# Shaping a Nanobody Against an HdeA/HdeB Family Protein

A tryptophan on a helix marks this binding site, offering both a broad ring for nonpolar contact and a nitrogen for hydrogen bonding. It belongs to the target, an HdeA/HdeB family protein from Alphaproteobacteria.

Target sequence: MYRYAFIAMLAASPLAAAETKEQSCQYQSDVVAAIQQARLDRVKERDVPAAVAATNPTWPASYNNAIPLIAPWVYQQKMGDIRNKDLSEAWLELCLKQ

Starting nanobody: EVQLLESGGGLVQPGGSLRLSCAASGRSISGYIMAWFRQAPGKERELVSEIMTSSFTNYADSVKGRFTISRDNSKNTLYLQMNSLKPEDTAVYYCNAKNLVNFFGRSYWGQGTLVTVSS

The predicted pose of the binder on its target:
């Protein structure tokens, strides 16, 4: 039976995590910021993935897979909060605490 | 991994108050978006309130001004203070934690606590 000590690196999880936690959280918060901006621009929720992609983002393309998961949450917030609060800053803070 | 256990539900008269607690175990909730949902008989589960940070909270219109969500990360506990309760608030209330690190939108749910508002 192989120990995962070596592989476990483990192939299993974190190869996507070649980035540091800080880098990952920053990329996630940038995705959130782009979605928040799309909502400020009145982009319909179903069009958000294409609209964000059209901005030619600098984050690794795998982070685009999170857009359809995060966008519904951003779009259920009150518009006053979208105009007046920085979701990406709050996301970054929570991500770093995980 | 994260277990959520709600408490504080019960029978209360209209106009009364209850405070729900959600004790988390297994992991700290400090990095999670926490929420309360409720499900009345025959209805779909609906968001009642959510908290990202102490200054970023959301409420369903039907509970705004009557319910207050809060979290105490040092006690690993989420709260819902419910005031001016109405029969329409009768439901099973569920605690929910959204995992930010996992982009798949995975949620953790408690088993629920029943709130009945009846004269």
């Amino acid at each position: 039976m192989y120990r995962y000590a070596f592989i476990a690196m483990l192939a299993a999880s974190p190869l996507a995590a070649a980035e540091t936690k800080e880098q990952s959280c920053q990329y996630q918060s940038d995705v959130v910021a782009a979605i928040q901006q799309a909502r400020l621009d009145r982009v319909k929720e179903r069009d958000v993935p294409a609209a964000v992609a059209a901005t030619n983002p600098t984050w690794p393309a795998s982070y685009n897979n999170a857009i359809p998961l995060i966008a519904p949450w951003v779009y259920q917030q009150k518009m006053g909060d979208i105009r007046n609060k920085d979701l990406s800053e709050a996301w970054l803070e929570l991500c770093l605490k995980q | 991994e994260v277990q959520l256990l709600e408490s504080g539900g019960g029978l209360v008269q209209p106009g009364g108050s209850l405070r729900l607690s959600c004790a988390a175990s297994g992991r700290s909730i400090s990095g999670y978006i926490m929420a309360w949902f409720r499900q009345a008989p025959g209805k779909e589960r609906e968001l009642v309130s959510e908290i990202m940070t102490s200054s970023f909270t959301n409420y369903a219109d039907s509970v705004k001004g009557r319910f207050t969500i809060s979290r105490d990360n040092s006690k690993n506990t989420l709260y819902l203070q419910m005031n001016s309760l109405k029969p329409e608030d009768t439901a099973v209330y569920y605690c929910n934690a959204k995992n930010l690190v996992n982009f798949f939108g995975r949620s953790y749910w408690g088993q629920g606590t029943l709130v009945t508002v009846s004269s």

Every structure and effect on binding described here comes from computation, not experiment. Residues are numbered sequentially along each chain.

All three of the nanobody's binding loops reach the target. Ile33 in CDR1 and Met52 in CDR2 rest against the target's tryptophan, Trp73, while Glu50 in CDR2 hydrogen-bonds to it. From CDR3, Leu100 covers target Trp91 and Leu94. Each candidate is built from and compared with the best design so far, called the parent, and mutations are always in the nanobody.

## Candidate 1

The mutations are Thr57 to Arg and Leu100 to Pro, and predicted binding is greatly weakened relative to the starting design. Thr57 in CDR2 only grazes target Asp81 and Lys85, whereas Leu100 lies against target Trp91 and Leu94. The candidate has no reliable bound structure. Proline may remove nonpolar contact and distort CDR3, but its effect cannot be separated from the arginine's.

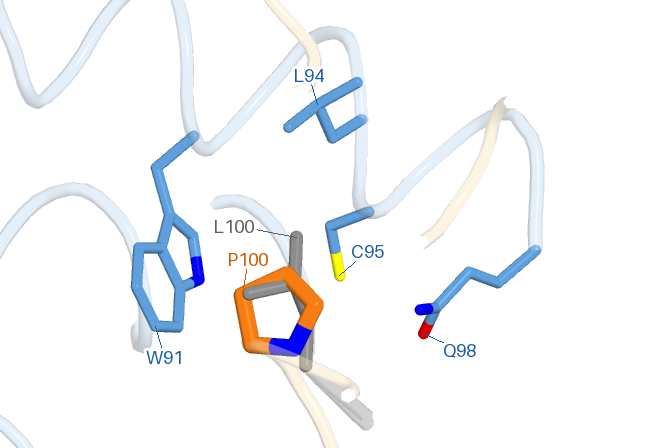
Leu100 to Pro is overlaid on the parent's pose, with the old side chain gray, the new one orange, and target residues including Trp91 and Leu94 blue. Each close-up shows one of several predicted models, with close polar atoms joined by dashes; the discussion ignores those that don't recur across predictions.

## Candidate 2

The variant carrying Gly31 to Leu, Ile33 to Met and Phe56 to Met is predicted to perform far worse than the parent. The Gly31 backbone in CDR1 hydrogen-bonds to target Gln98, Ile33 meets target Trp73, and Phe56 in CDR2 lies across target Gln77, Lys85 and Leu87. No convincing complex emerges, perhaps because flexible methionines poorly replace a branched side chain and a flat ring.

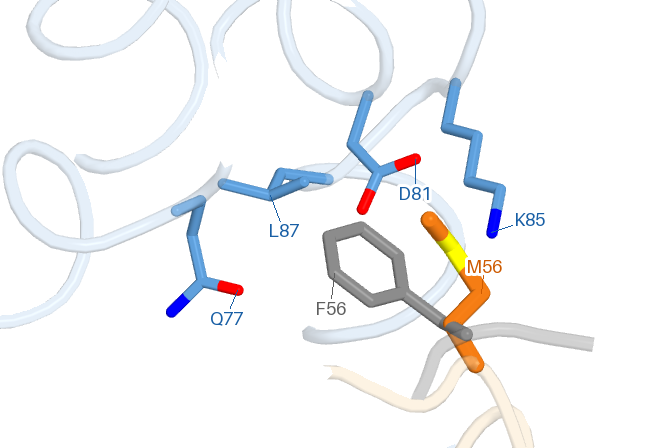
Phe56 to Met is overlaid on the parent's pose beside target Gln77, Lys85 and Leu87.

## Candidate 3

The computed outcome of Met52 to Leu, Asn58 to Ser and Ser107 to Glu is a large improvement. Met52 reaches target Trp73, Ala90, Trp91 and Leu94, while leucine keeps only Trp73. Ser58 in CDR2 gives up a hydrogen bond to target Gln77, and position 107 in CDR3 has no lasting contact before or after.

The new contacts appear elsewhere: Glu50 settles against target Trp73, Thr53 against target Glu93, and Phe56 against target Ala90. Meanwhile Phe56 leaves target Gln77, and Ser55 loses its backbone hydrogen bond to target Lys85. The shorter side chains may let CDR2 seat itself better as a whole. This candidate becomes the parent.

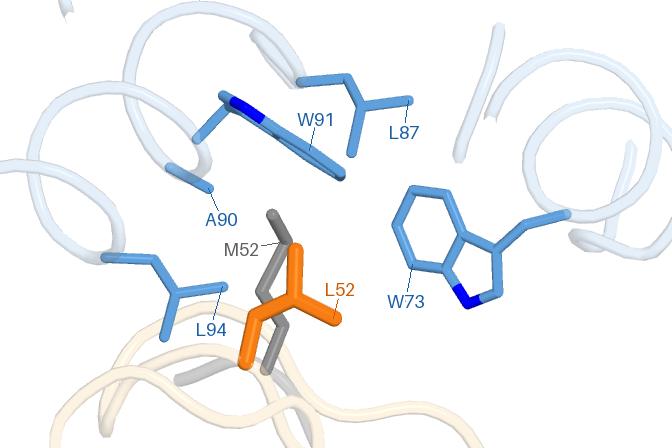
Met52 to Leu is shown with target Trp73, Ala90, Trp91 and Leu94.

## Candidate 4

When Leu52 to Ile, Ser55 to Gly and Phe103 to Thr are introduced, modelled binding is greatly weakened. In the parent, Leu52 touches target Trp73, Ser55 has no steady partner, and Phe103 in CDR3 rests on target Tyr63 and Ala66. The variant cannot be placed with confidence. Losing the aromatic ring is one plausible cause, though altered branching and a flexible glycine could also unsettle CDR2.

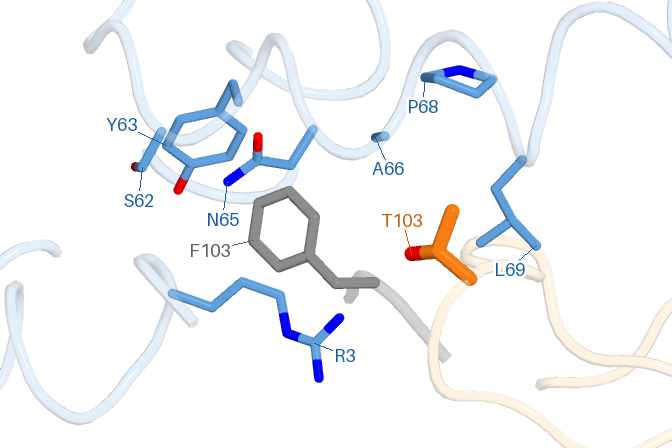
Phe103 to Thr is overlaid on the parent's pose near target Tyr63, Ala66 and Leu69.

## Candidate 5

For Tyr32 to Trp and Ile33 to Ala, the prediction is much weaker binding. Tyr32 in CDR1 only brushes target Leu94 and Gln98, but Ile33 bridges target Trp73 and Leu94. Alanine probably leaves a gap there, and tryptophan may crowd the loop, although no dependable pose confirms either idea.

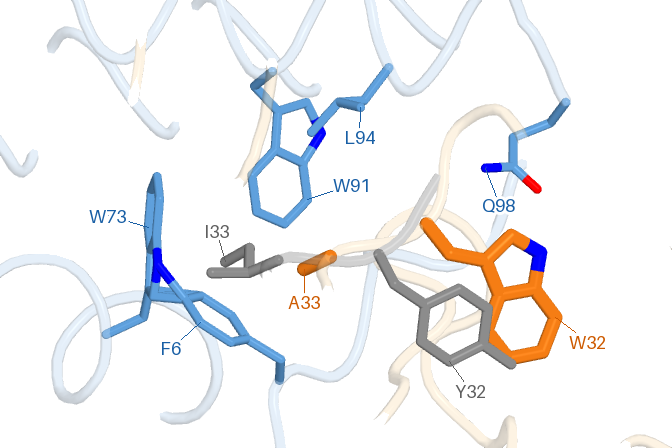
Ile33 to Ala and Tyr32 to Trp appear with target Trp73, Trp91, Leu94 and Gln98.

## Candidate 6

The variant with Gly31 to Phe, Ile33 to Asn and Leu100 to Val is expected to perform far worse than the parent. Ile33 and Leu100 both border target Trp73, and Leu100 also reaches target Leu69 and Trp91. The new contacts are unresolved. Polar asparagine and shorter valine may cover this greasy surface poorly, while phenylalanine could disturb the Gly31 backbone bond to target Gln98.

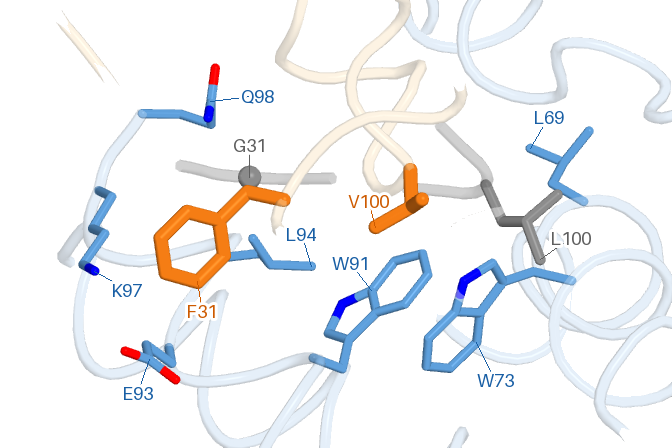
Leu100 to Val and Gly31 to Phe appear with target Leu69, Trp73, Trp91 and Gln98.

## Candidate 7

The predicted outcome of Ser30 to Trp, Ile33 to Phe and Glu50 to Ile is a large loss. Ser30 in CDR1 hydrogen-bonds to the backbone of target Lys97, and Glu50 to target Trp73 and Gln77. An isoleucine side chain cannot form such bonds, and the new rings need extra room. Either problem could explain why no clear binding mode is found.

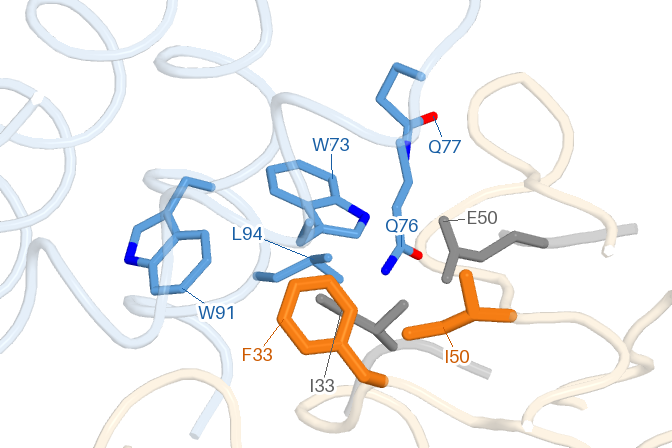
Ile33 to Phe and Glu50 to Ile are shown near target Trp73, Gln77 and Leu94.

## Candidate 8

When Leu52 to Met and Ser58 to Asn are introduced, predicted binding is weakened. These restore the starting residues while keeping Glu107. Methionine regains target Ala90, Trp91 and Leu94, but asparagine, like serine, only skims target Gln77 and Asp81. Glu50 loses its close fit against target Trp73, Phe56 leaves target Ala90, and Thr57 loses a backbone hydrogen bond to target Lys85.

The comparison supports Leu52 and Ser58 as a pair, and both stay. It also suggests that one residue's extra contacts can come at its neighbours' expense.

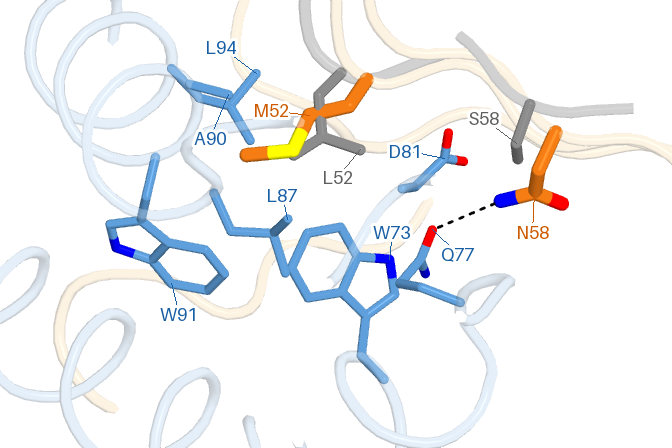
Leu52 to Met and Ser58 to Asn appear with target Trp73, Gln77, Asp81 and Trp91.

## Candidate 9

The mutations are Ile33 to Val and Phe56 to Val, and computed binding falls far below the parent's. Ile33 spans target Trp73 and Leu94, and Phe56 covers target Lys85, Leu87 and Ala90. Both replacements are nonpolar but smaller, and no trustworthy complex results, suggesting that reach matters at one or both positions.

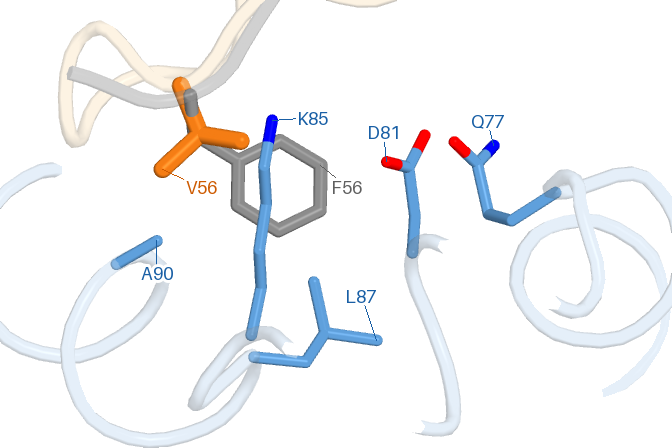
Phe56 to Val is overlaid on the parent's pose beside target Lys85, Leu87 and Ala90.

## Candidate 10

The variant combining Glu50 to Ile and Phe103 to Glu is predicted to perform far worse than the parent. It removes the carboxylate that bonds to target Trp73 and Gln77, and puts a charge where a ring meets target Tyr63 and Ala66. Its placement is uncertain, but both changes look chemically mismatched to the parent's contacts.

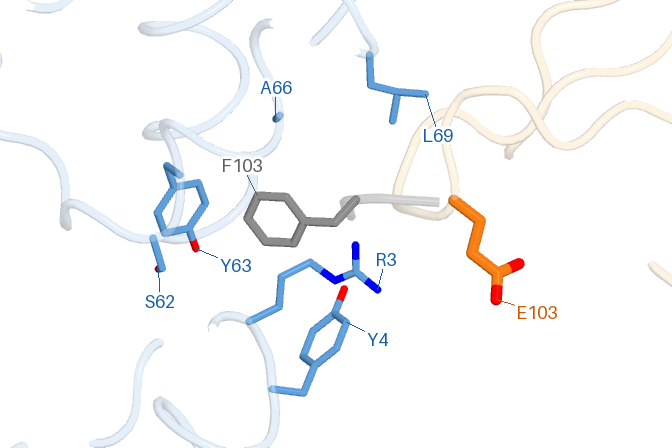
Phe103 to Glu is overlaid on the parent's pose near target Tyr63 and Ala66.

## Candidate 11

The modelled outcome of Thr53 to Ser and Val101 to Pro is a large loss. Thr53 in CDR2 leans on target Glu93, while Val101 in CDR3 nestles among target Trp91, Leu94, Cys95 and Gln98. No firm pose is obtained. Serine removes only a methyl group, whereas proline constrains the backbone, making it the likelier cause.

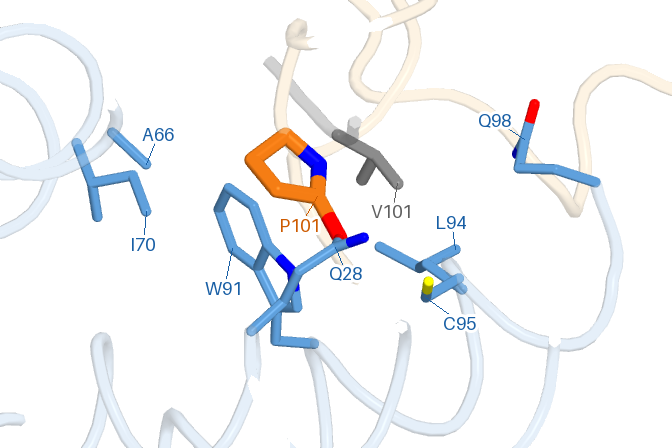
Val101 to Pro is shown with target Trp91, Leu94, Cys95 and Gln98.

## Candidate 12

When Glu50 to Ile and Leu100 to Phe are introduced, predicted binding is greatly weakened. The group that hydrogen-bonds to target Trp73 and Gln77 is again removed, and a rigid ring may not fit leucine's place among target Leu69, Trp73 and Trp91. Added hydrophobicity yields no credible complex here.

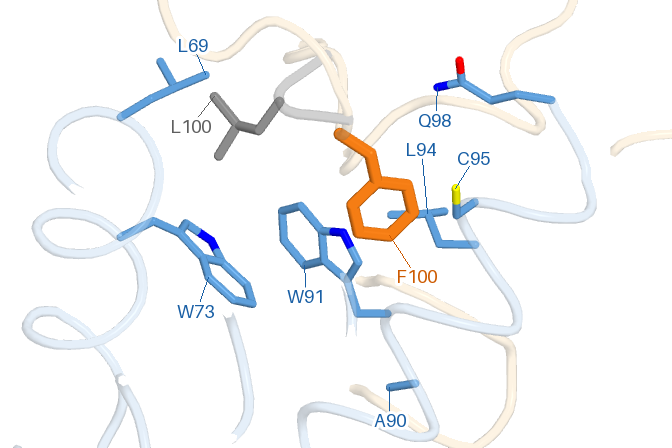
Leu100 to Phe is overlaid on the parent's pose among target Leu69, Trp73 and Trp91.

## Candidate 13

For Ile33 to Arg, Glu50 to Asn and Phe104 to Tyr, the prediction is much weaker binding. Arginine brings charge to the nonpolar contact with target Trp73 and Leu94, and asparagine may be too short to keep glutamate's hydrogen bonds. Phe104 in CDR3 only grazes target Leu69. Without a settled structure, the loss cannot be assigned to any one change.

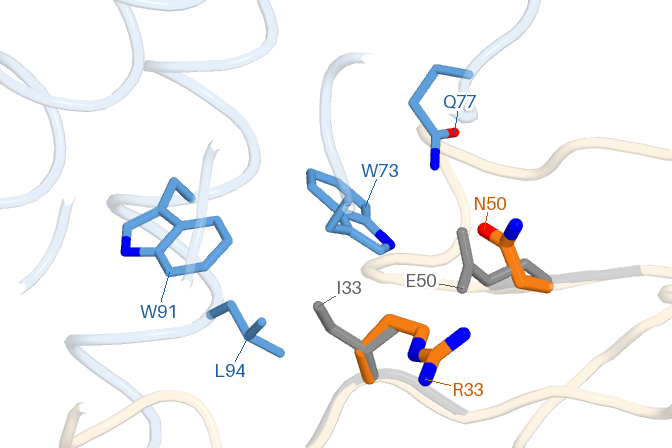
Glu50 to Asn and Ile33 to Arg are overlaid on the parent's pose near target Trp73 and Gln77.

## Candidate 14

The variant with Ile33 to Tyr and Leu52 to Phe is expected to perform far worse than the parent. Both original side chains are aliphatic and press against target Trp73. The variant finds no well-defined position, possibly because the larger rings overfill the space around the tryptophan.

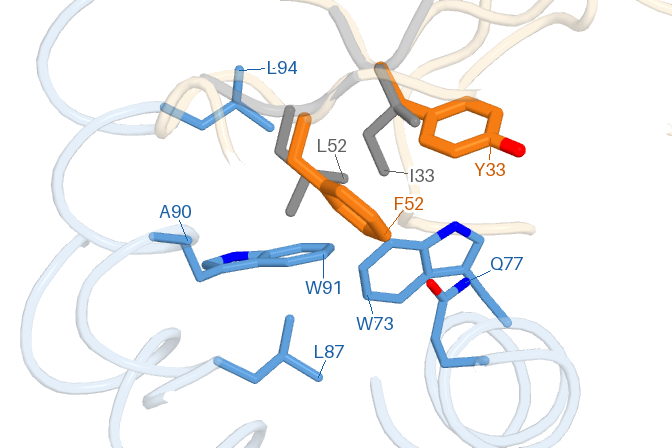
Leu52 to Phe and Ile33 to Tyr are overlaid on the parent's pose around target Trp73 and Trp91.

## Candidate 15

The computed outcome of Phe56 to Leu, Asn102 to Thr and Phe104 to Val is a large loss. Phe56 covers target Lys85, Leu87 and Ala90, while Asn102 in CDR3 hydrogen-bonds to target Gln28 through both backbone and side chain. Phe104 has little contact to lose. The new arrangement is undetermined, but leucine's smaller surface or threonine's shorter reach could be responsible.

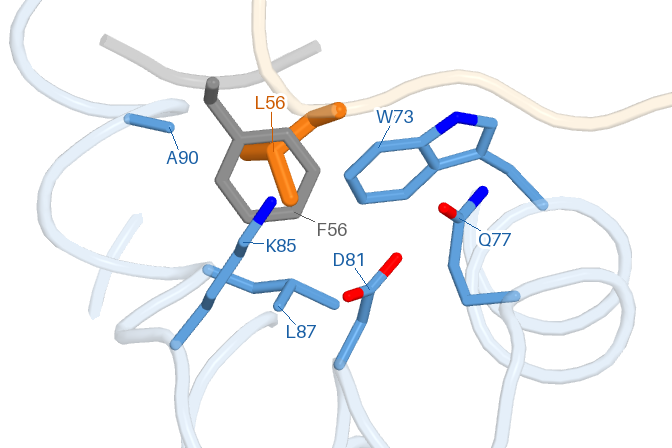
Phe56 to Leu is shown with target Trp73, Lys85, Leu87 and Ala90.

## Candidate 16

When Thr53 to Ser and Phe104 to Ser are introduced, predicted binding is improved. Position 53 still rests against target Glu93 and position 104 still just brushes target Leu69, so the contacts do not explain the gain. Replacing a little-used hydrophobic ring may help, but neither mutation is tested alone. This candidate becomes the parent, and its tolerance of Ser53 further implicates proline in candidate 11.

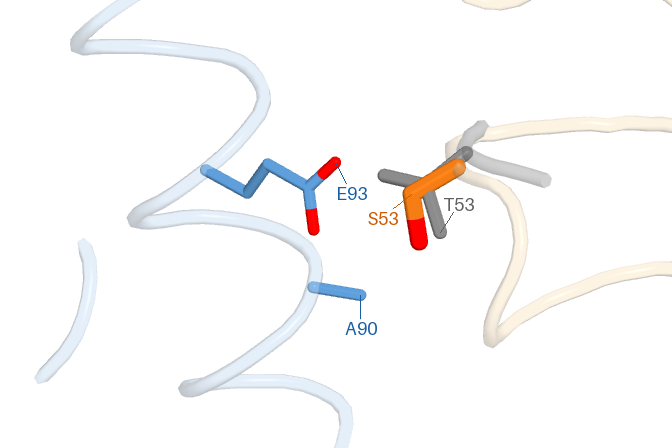
Thr53 to Ser is shown beside target Ala90 and Glu93.

## Candidate 17

The mutations are Ser53 to Arg, Phe56 to Asp and Val101 to Trp, and modelled binding is greatly weakened. Arginine could in principle pair with target Glu93, but no reliable pose supports this. Aspartate puts a charge where Phe56 meets target Trp73, Lys85, Leu87 and Ala90, and tryptophan is probably too large for valine's niche beside target Trp91 and Cys95. The parent is retained.

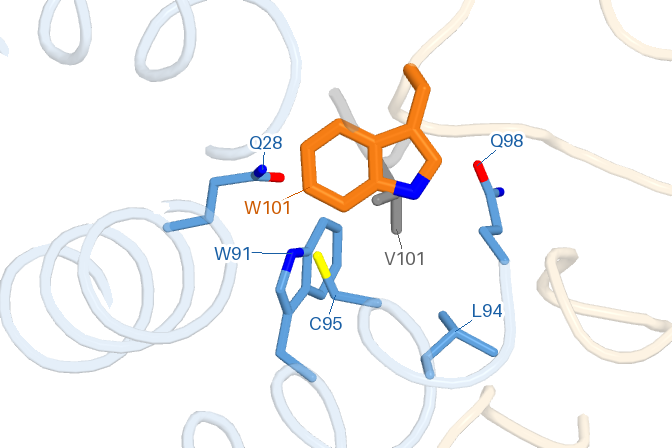
Val101 to Trp is overlaid on the parent's pose near target Trp91, Leu94, Cys95 and Gln98.

## What the predictions favor

The best design is candidate 16, which carries Met52 to Leu, Thr53 to Ser, Asn58 to Ser, Phe104 to Ser and Ser107 to Glu. It is predicted to bind far better than the starting nanobody, with moderate confidence in the modelled interface.

Final nanobody: EVQLLESGGGLVQPGGSLRLSCAASGRSISGYIMAWFRQAPGKERELVSEILSSSFTSYADSVKGRFTISRDNSKNTLYLQMNSLKPEDTAVYYCNAKNLVNFSGREYWGQGTLVTVSS

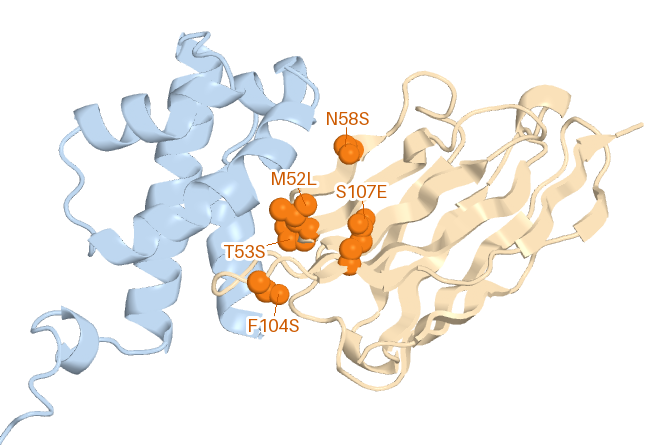
The final complex shows the target in pale blue and the nanobody in pale orange, with side chains that differ from the start as orange spheres.

The predictions favor a closely fitted nonpolar surface over target Trp73, Trp91 and Leu94, supplied by the medium-sized aliphatic residues Ile33, Leu52, Leu100 and Val101. Aromatic rings flank this core, with Phe56 over target Leu87 and Ala90, and Phe103 against target Tyr63 and Ala66. Hydrogen bonds complete the interface, notably from Glu50 to target Trp73 and Gln77, from Asn102 to target Gln28, and from the Gly31 backbone to target Gln98.

Because every candidate combines mutations, the needs of individual positions remain inferences. The predicted gains come with leucine at 52 and small serines at the lightly engaged positions 53, 58 and 104. The predictions favor keeping the size and shape of the core, and avoiding proline at 100 or 101, bulky residues at 31, new rings or charges among the nonpolar contacts, and loss of the Glu50 carboxylate or the rings of Phe56 and Phe103.